Mutating a minibinder against a bacterial DUF4440 protein

The target is a bacterial DUF4440 domain-containing protein.

Target sequence: MRKLVATLLLLLPFLAVAETSDEARLQTLLDRFLAGAASDPEVHSRFWADDLIYTSSSGQRFGKRKIMEGMEQSSDEPITASYHAEEVDIRLFGDTAVVAFQLIGEESGEGQKKTSRYYNTGTFLKRNGQWQAVAWQATRIPD

Starting binder sequence: QQQQPETYTPEEIEQNEEYFEEEFDRIGRWMEKLTRKLLKAQKKAKKGKGGERKKWLKRVKSYLLQLRQASDTLEMVEEEYEEFLAAVAQQ

The predicted pose of the binder on its target:
């Protein structure tokens, strides 16, 4: 006797909307940011707080405005870089979080592939229910 | 002690609606800008020859990739908005 697959699916109708933890939200935010970071100014707009303090691996200090200007200007160029994170450590302190990870940057060009590695530490605030980075420090890992 | 579900005041609800409205508007304007750049690049690639055509075809590929990434960002913000609405409804 054949049973209807539709009857079994009706008995599993509730993917309950699981409450997503702040740790899971921060991990997803980081992953999506890194996936688009080379080309999409809007992942930067979502990720960085308006009051961001960014300290670069070259010792420069700037904010979100400079990041957004650079992204818009570069949109006409081919995308040759990709990024992902390893060893992600997310620590929650209420509506504050510290996220540390190793950033892996891959740049492709004719001839050779270049890999760059950085330790990154970011401080995030949850405001209006949304996590954004308010402080960022990048330090290059020597070869 | 377990973390409780989010609870929003009427003022916080209004602030979140404004935040999401602005985020959707920014993403929409960016996608419109990319679409205009894409259409222009496609037109120039169609008219171009040799190296000029190759230059514009590279830009077409780049704009298509950027539109795909903008769509992924839109999905992220849509999911966050849906979670916000669910939390408000649950309180």
């Amino acid at each position: 006797m054949r049973k209807l697959v539709a009857t079994l699916l009706l008995l599993l109708p509730f993917l309950a909307v699981a409450e997503t933890s702040d740790e899971a939200r921060l991990q997803t935010l980081l992953d999506r940011f890194l996936a688009g970071a080379a080309s999409d100014p809007e992942v930067h707009s979502r990720f960085w707080a308006d009051d961001l303090i960014y300290t670069s691996s070259s010792g420069q200090r700037f904010g979100k405005r400079k990041i957004m200007e650079g992204m818009e200007q570069s949109s006409d160029e081919p995308i040759t870089a990709s990024y992902h994170a390893e060893e992600v450590d997310i620590r929650l302190f209420g509506d504050t979080a510290v996220v540390a990870f190793q950033l892996i940057g891959e740049e492709s060009g004719e001839g050779q592939k270049k890999t760059s590695r950085y330790y990154n530490t970011g401080t995030f605030l949850k405001r209006n229910g949304q996590w954004q980075a308010v402080a960022w420090q990048a330090t290059r890992i020597p070869d | 002690q377990q973390q409780q579900p989010e609870t929003y005041t009427p003022e916080e609800i209004e602030q979140n609606e404004e935040y999401f409205e602005e985020e959707f508007d920014r993403i929409g304007r960016w996608m419109e800008k990319l679409t205009r750049k894409l259409l222009k690049a496609q037109k120039k690639a169609k008219k171009g020859k040799g190296g000029e055509r190759k230059k514009w075809l590279k830009r077409v590929k780049s704009y298509l990739l950027q539109l795909r990434q903008a769509s992924d960002t839109l999905e992220m913000v849509e999911e966050e908005y849906e979670e916000f609405l669910a939390a408000v409804a649950q309180q």

Every structure and every effect on binding described here is predicted by computer, not measured.

The first mutant puts asparagine in place of Trp30, which sits in the binder's first helix against the target's Pro41 and Ser75. The result is a large predicted gain. Asn30 rests on target Glu42 instead, so the bulky indole may have been a poor fit here. This mutant becomes the template, the best design so far, on which the next is built and against which it is judged.

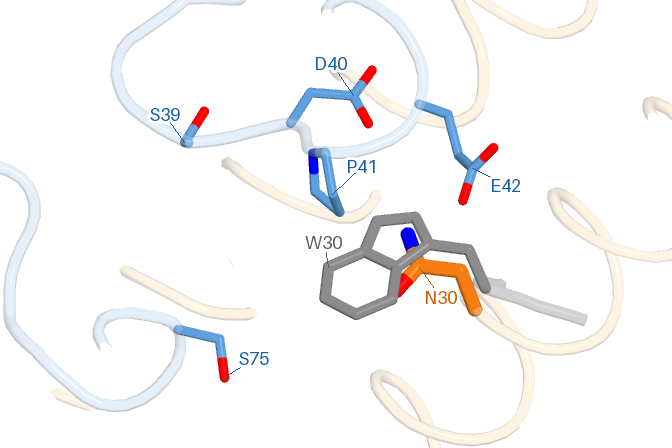
Asparagine (orange) in place of Trp30 (gray), with target Ser39, Asp40, Pro41, Glu42 and Ser75 in blue. These views use one predicted model apiece and draw its polar contacts as dashes; some don't hold up in repeat predictions, and the text doesn't count them.

Next comes tyrosine in place of Asn30, the new neighbor of target Glu42. It comes out ahead in the prediction and is kept. Tyr30 covers both Pro41 and Glu42 of the target, suggesting that a single ring adds useful surface without tryptophan's bulk.

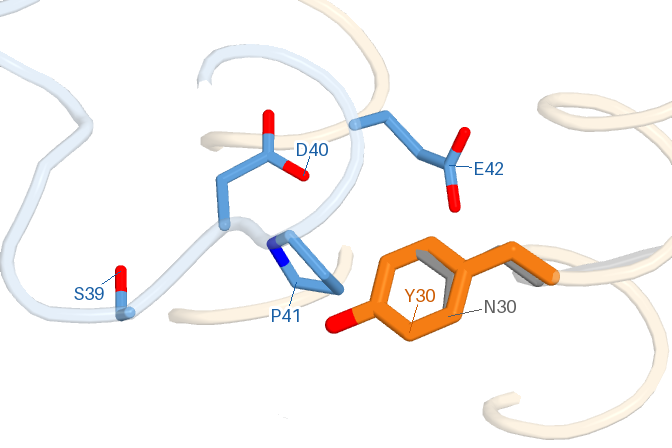
Tyrosine in place of Asn30, beside target Pro41 and Glu42.

Methionine in place of Gln42 alters a first-helix position with no lasting target contact. Predicted affinity holds level, and the template stays. Methionine finds no partner either, probably because the target is out of reach.

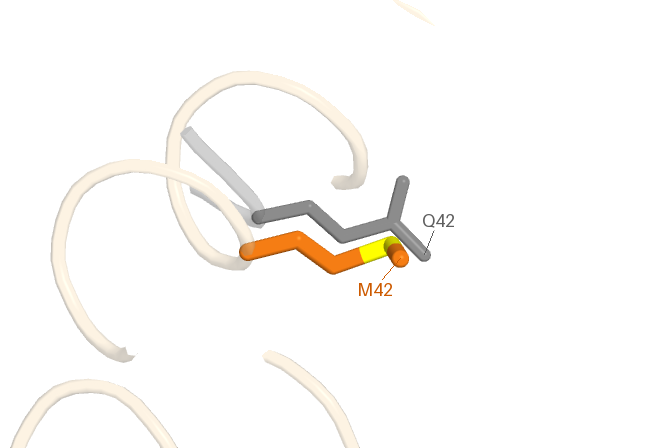
Methionine in place of Gln42, with no target residue near enough to draw.

In the second helix, glutamine in place of Met76 replaces a side chain lying against target Leu29 and Arg32. This mutant falls far behind in the prediction and is dropped. No reliable bound arrangement emerges, so it is only a guess that this template depends on methionine's nonpolar contact.

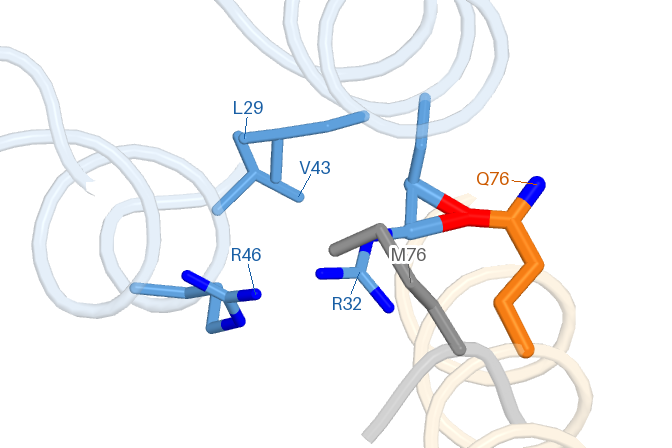
Glutamine in place of Met76, with target Leu29, Arg32, Val43 and Arg46.

A double mutant has asparagine in place of Glu6 and histidine in place of Lys37. Glu6, in the binder's opening loop, forms a salt bridge with target Lys126 but lies near the like-charged Asp22. Lys37, in the first helix, bridges to target Asp76 and hydrogen-bonds to Ser75. The pair is expected to reduce affinity sharply and is discarded. Asn6 has no stable partner, and His37 only grazes Asp76. Losing the salt bridges is a likely cause, though the blame cannot be divided between the mutations.

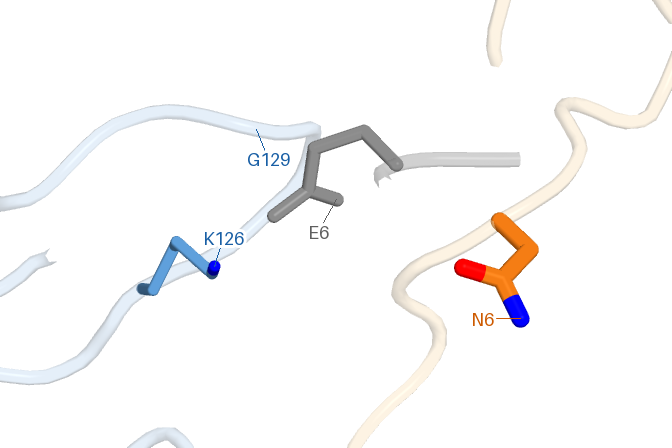
Asparagine in place of Glu6, with target Lys126 and Gly129.

Leucine in place of Pro5 changes a loop residue that just brushes target Glu19. The prediction hardly moves, so proline stays. Leucine makes no consistent contact, and the position seems to contribute little.

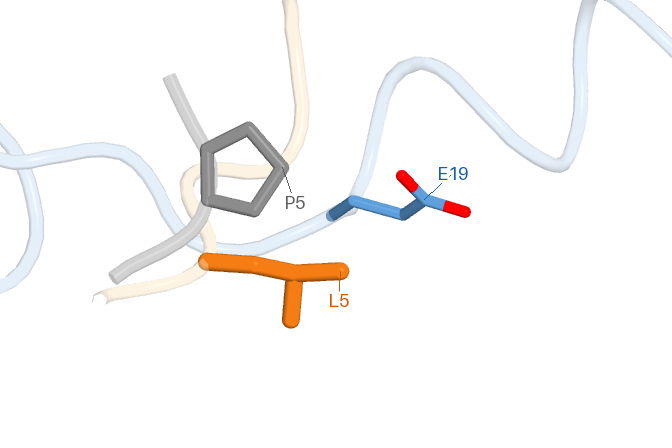
Leucine in place of Pro5, with target Glu19.

Glutamine in place of Glu79 removes a second-helix charge paired with target Arg32. The mutant ties with the template in silico and is not kept. The salt bridge disappears with nothing replacing it, perhaps at little cost because water competes well for exposed charges.

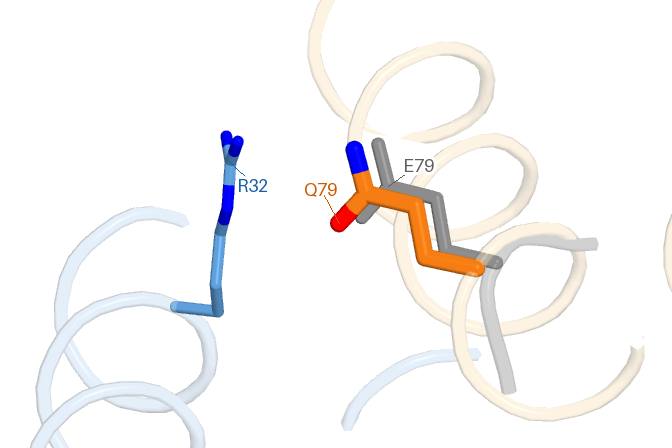
Glutamine in place of Glu79, with target Arg32.

The next mutant combines phenylalanine in place of Glu23, a first-helix residue skimming target Arg46, with asparagine in place of Ser62, a second-helix residue hydrogen-bonded to the backbone of target Glu77. It outperforms the template in silico, and both mutations carry forward. Phe23 lightly touches target Glu42 and Arg46, while Asn62 settles against Pro78 and Ile79. The binder's Lys58 and Gln66 also gain contact with that target loop. Closer packing there may help, as may removing an acid near Glu42, but neither mutation is tested alone.

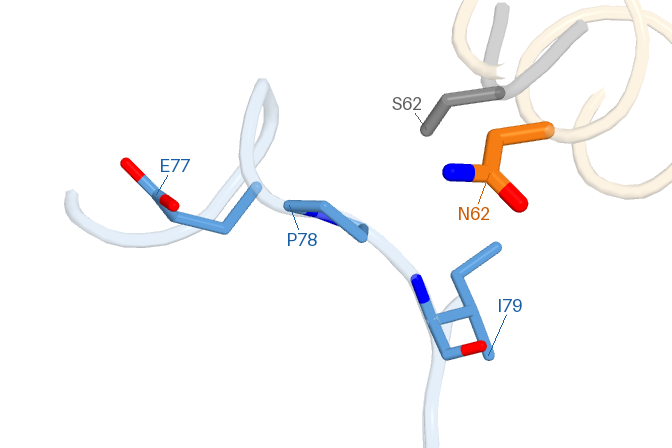
Asparagine in place of Ser62, with target Glu77, Pro78 and Ile79.

Arginine in place of Tyr30 exchanges the ring lying on target Pro41 and Glu42 for a flexible, positive side chain. A predicted loss follows, and tyrosine stays. Arg30 still meets Pro41, and adds a salt bridge to target Asp40 and a hydrogen bond to the Ser39 backbone. Like tryptophan, however, it lacks the Glu42 contact that asparagine and tyrosine share, which may matter more than the new polar bonds.

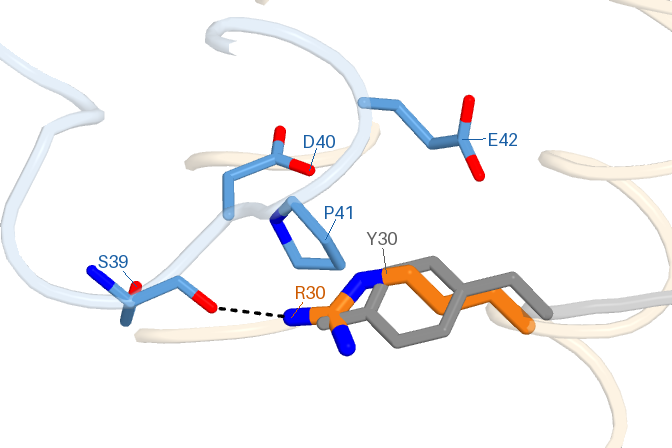
Arginine in place of Tyr30, with target Ser39, Asp40, Pro41 and Glu42.

Histidine in place of Gln3 changes a loop residue that hydrogen-bonds to the side chain and backbone of target Asp22. Modelled affinity is about the same, and the template stands. His3 only brushes target Glu19, Ser21 and Asp22, so bonds from this presumably mobile end of the chain seem to be worth little.

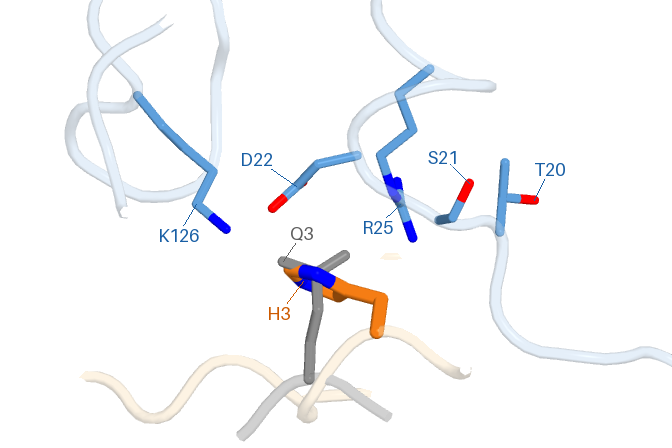
Histidine in place of Gln3, with target Thr20, Ser21 and Asp22.

Aspartate in place of Phe23 comes together with glutamate in place of Ala70, in the second helix. Phe23 has slight contact with target Glu42 and Arg46, and Ala70 with target Asp40. The mutant underperforms badly in silico and is set aside. The binder sits differently, with Asp23 hydrogen-bonded to target Gln130 and Glu70 paired with target Arg32. Repulsion from the target's Asp40 and Glu42 plausibly displaces it, though either new acid could be responsible.

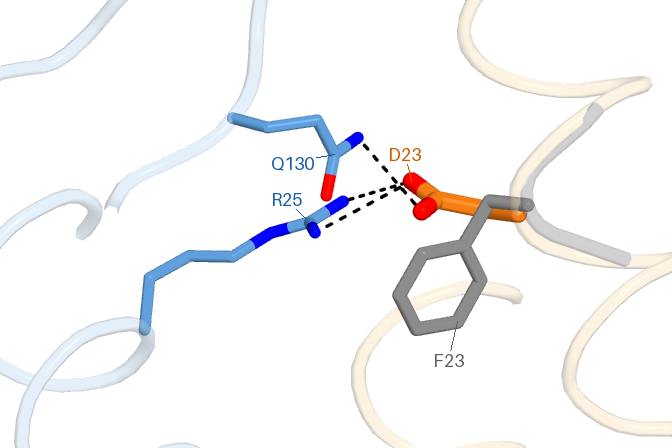
Aspartate in place of Phe23, with the old binder laid onto the new pose beside target Arg25 and Gln130.

Phenylalanine in place of Gln66 replaces a second-helix residue that hydrogen-bonds to the backbone of target Ser75 and leans on Ile79. There is no clear predicted change, and glutamine stays. The ring lies against target Ser39 and Ile79, so added packing may roughly offset the lost bond.

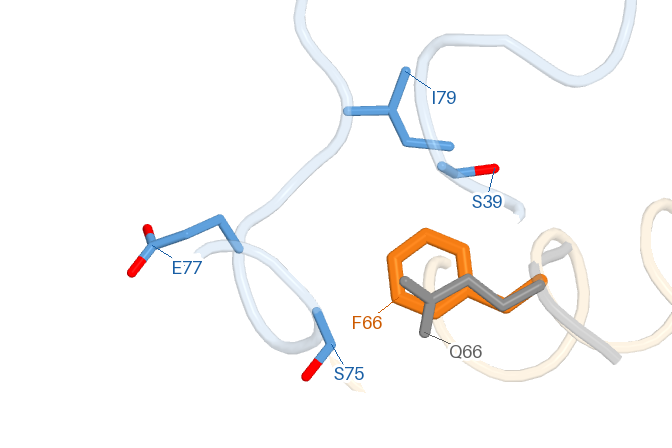
Phenylalanine in place of Gln66, with target Ser39, Ser75, Glu77 and Ile79.

Another mutant pairs serine in place of Asn62 with glutamine in place of Glu80, both in the second helix. Asn62 touches target Pro78 and Ile79, and Glu80 forms a salt bridge with target Arg46. The prediction is a draw, leaving the template as it is. Ser62 makes only faint contact with the target loop, while Gln80 holds Arg46 through a hydrogen bond. Neither original side chain appears essential, unless opposing effects cancel.

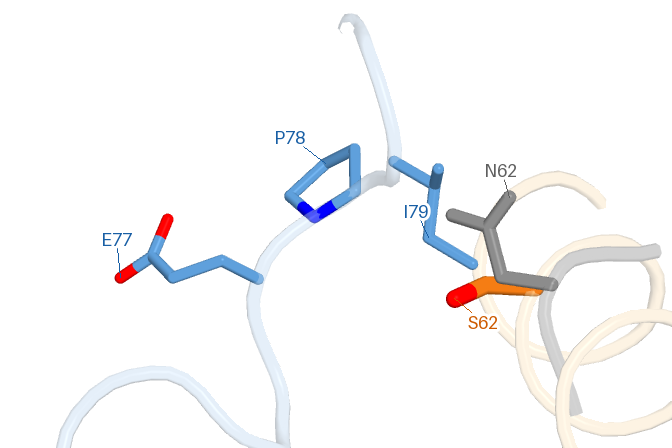
Serine in place of Asn62, with target Glu77, Pro78 and Ile79.

Aspartate in place of Glu12 shortens a first-helix side chain that just reaches target Asn128. It is neutral in silico and is not adopted. The charge and the glancing contact both persist, which probably explains the tie.

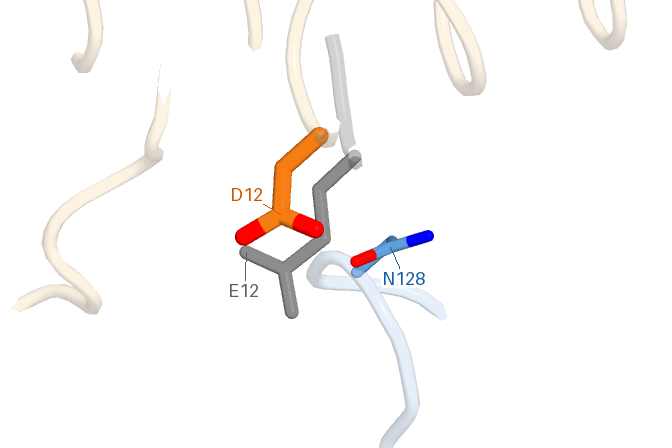
Aspartate in place of Glu12, with target Asn128.

Glutamine in place of Met76 is now tried on the template containing Phe23 and Asn62, where methionine still lies on target Leu29 and Arg32. This time predicted affinity is essentially unchanged, and methionine stays. Gln76 keeps the Arg32 contact but not the one with Leu29, and binder Glu79 regains its salt bridge to Arg32. The improved interface elsewhere may now cushion the change, a reminder that a mutation's effect depends on its background.

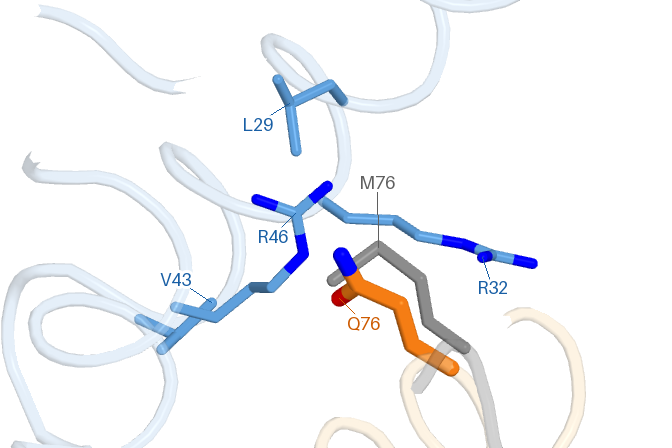
Glutamine in place of Met76, near target Leu29, Arg32, Val43 and Arg46.

In the first helix, threonine in place of Phe20 accompanies arginine in place of Ile27. Phe20 grazes target Gln130, and Ile27 presses on target Glu42. The predicted loss is large, and neither is kept. Thr20 has no stable contact, while Arg27 stays on Glu42 and bridges to target Asp40. The binder shifts, separating its Tyr30 from target Glu42 and its Arg26 from target Ser45. One or both hydrophobic residues may help seat the helix.

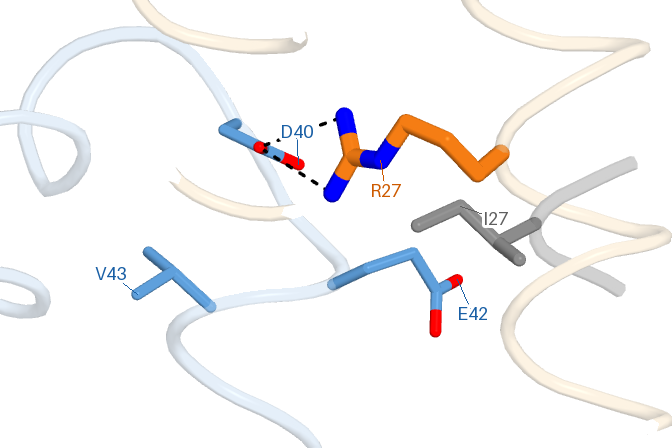
Arginine in place of Ile27, with target Asp40, Glu42 and Val43.

Tryptophan in place of Tyr19 enlarges a first-helix ring resting on target Gln130. The mutant matches the template in the prediction and is passed over. Trp19 reaches target Arg46 as well, but the extra contact apparently adds little.

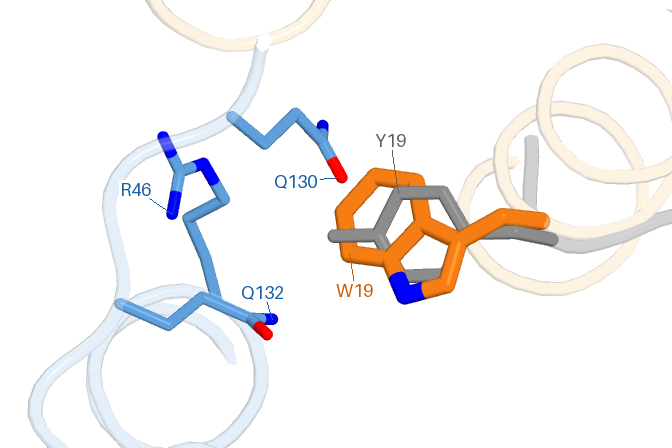
Tryptophan in place of Tyr19, with target Arg46, Gln130 and Gln132.

Asparagine in place of Gln3 shortens the loop side chain bonded to target Asp22. Computed affinity stays level, and glutamine is retained. Asn3 lies against target Ser21 instead, again suggesting that the Asp22 bonds are dispensable.

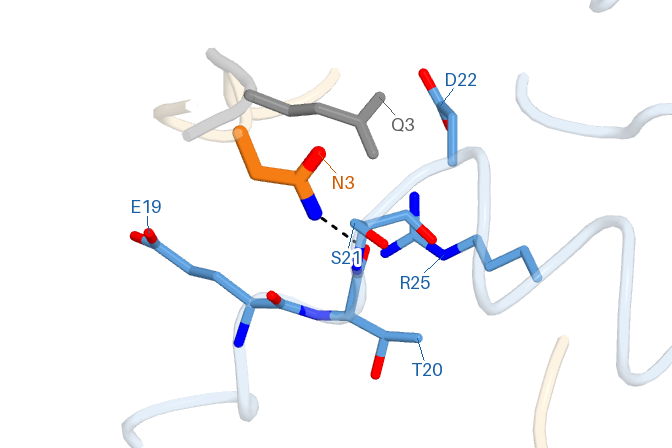
Asparagine in place of Gln3, with the old binder laid onto the new pose beside target Ser21 and Asp22.

Arginine in place of Gln66 revisits the residue that meets the target's Ser75 backbone and Ile79. It is expected to enhance affinity and joins the template. Arg66 hydrogen-bonds to the backbones of target Ser39, Ser74, Ser75 and Glu77 while lying along Ser39, Ser75 and Ile79. Its guanidinium group can donate to several carbonyl oxygens at once, which likely explains its advantage over glutamine, with fewer donors, and phenylalanine, with none.

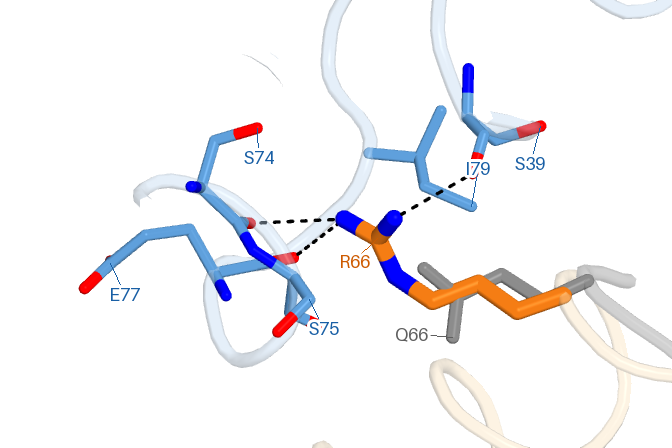
Arginine in place of Gln66, with target Ser39, Ser74, Ser75, Glu77 and Ile79.

This mutant is the best overall. It carries Phe23, Tyr30, Asn62 and Arg66, has a confidently modelled interface, and comes out far ahead of the starting design in the prediction.

Final binder sequence: QQQQPETYTPEEIEQNEEYFEEFFDRIGRYMEKLTRKLLKAQKKAKKGKGGERKKWLKRVKNYLLRLRQASDTLEMVEEEYEEFLAAVAQQ

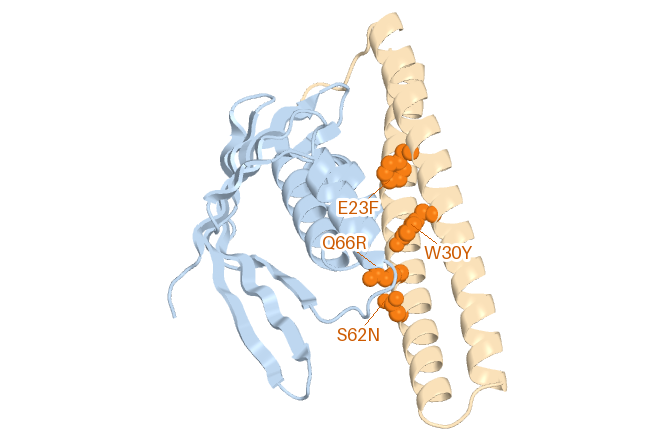
The final complex, with the target pale blue, the binder pale orange and side chains that differ from the start as orange spheres.

Against this target, the predictions favor a binder that covers the target's Ser39 to Glu42 stretch and engages its backbone from Ser74 to Glu77. The clearest preferences are tyrosine at binder position 30, lying across target Pro41 and Glu42, and arginine at 66, a long hydrogen-bond donor. Phenylalanine at 23 and asparagine at 62 are favored as a pair. Methionine is the safer choice at 76, against target Leu29 and Arg32, although its importance varies with the template. Evidence from double mutants supports keeping hydrophobic residues at 20 and 27, along with Glu6 and Lys37 opposite target Lys126 and Asp76.

The predictions disfavor tryptophan or arginine at binder position 30, and acids placed together at 23 and 70, near the target's own Asp40 and Glu42. They are largely indifferent to the mutations tried at binder positions 3, 5, 12, 19, 42 and 79. They do not reward mutants that gain a salt bridge while disturbing the packing around target Glu42.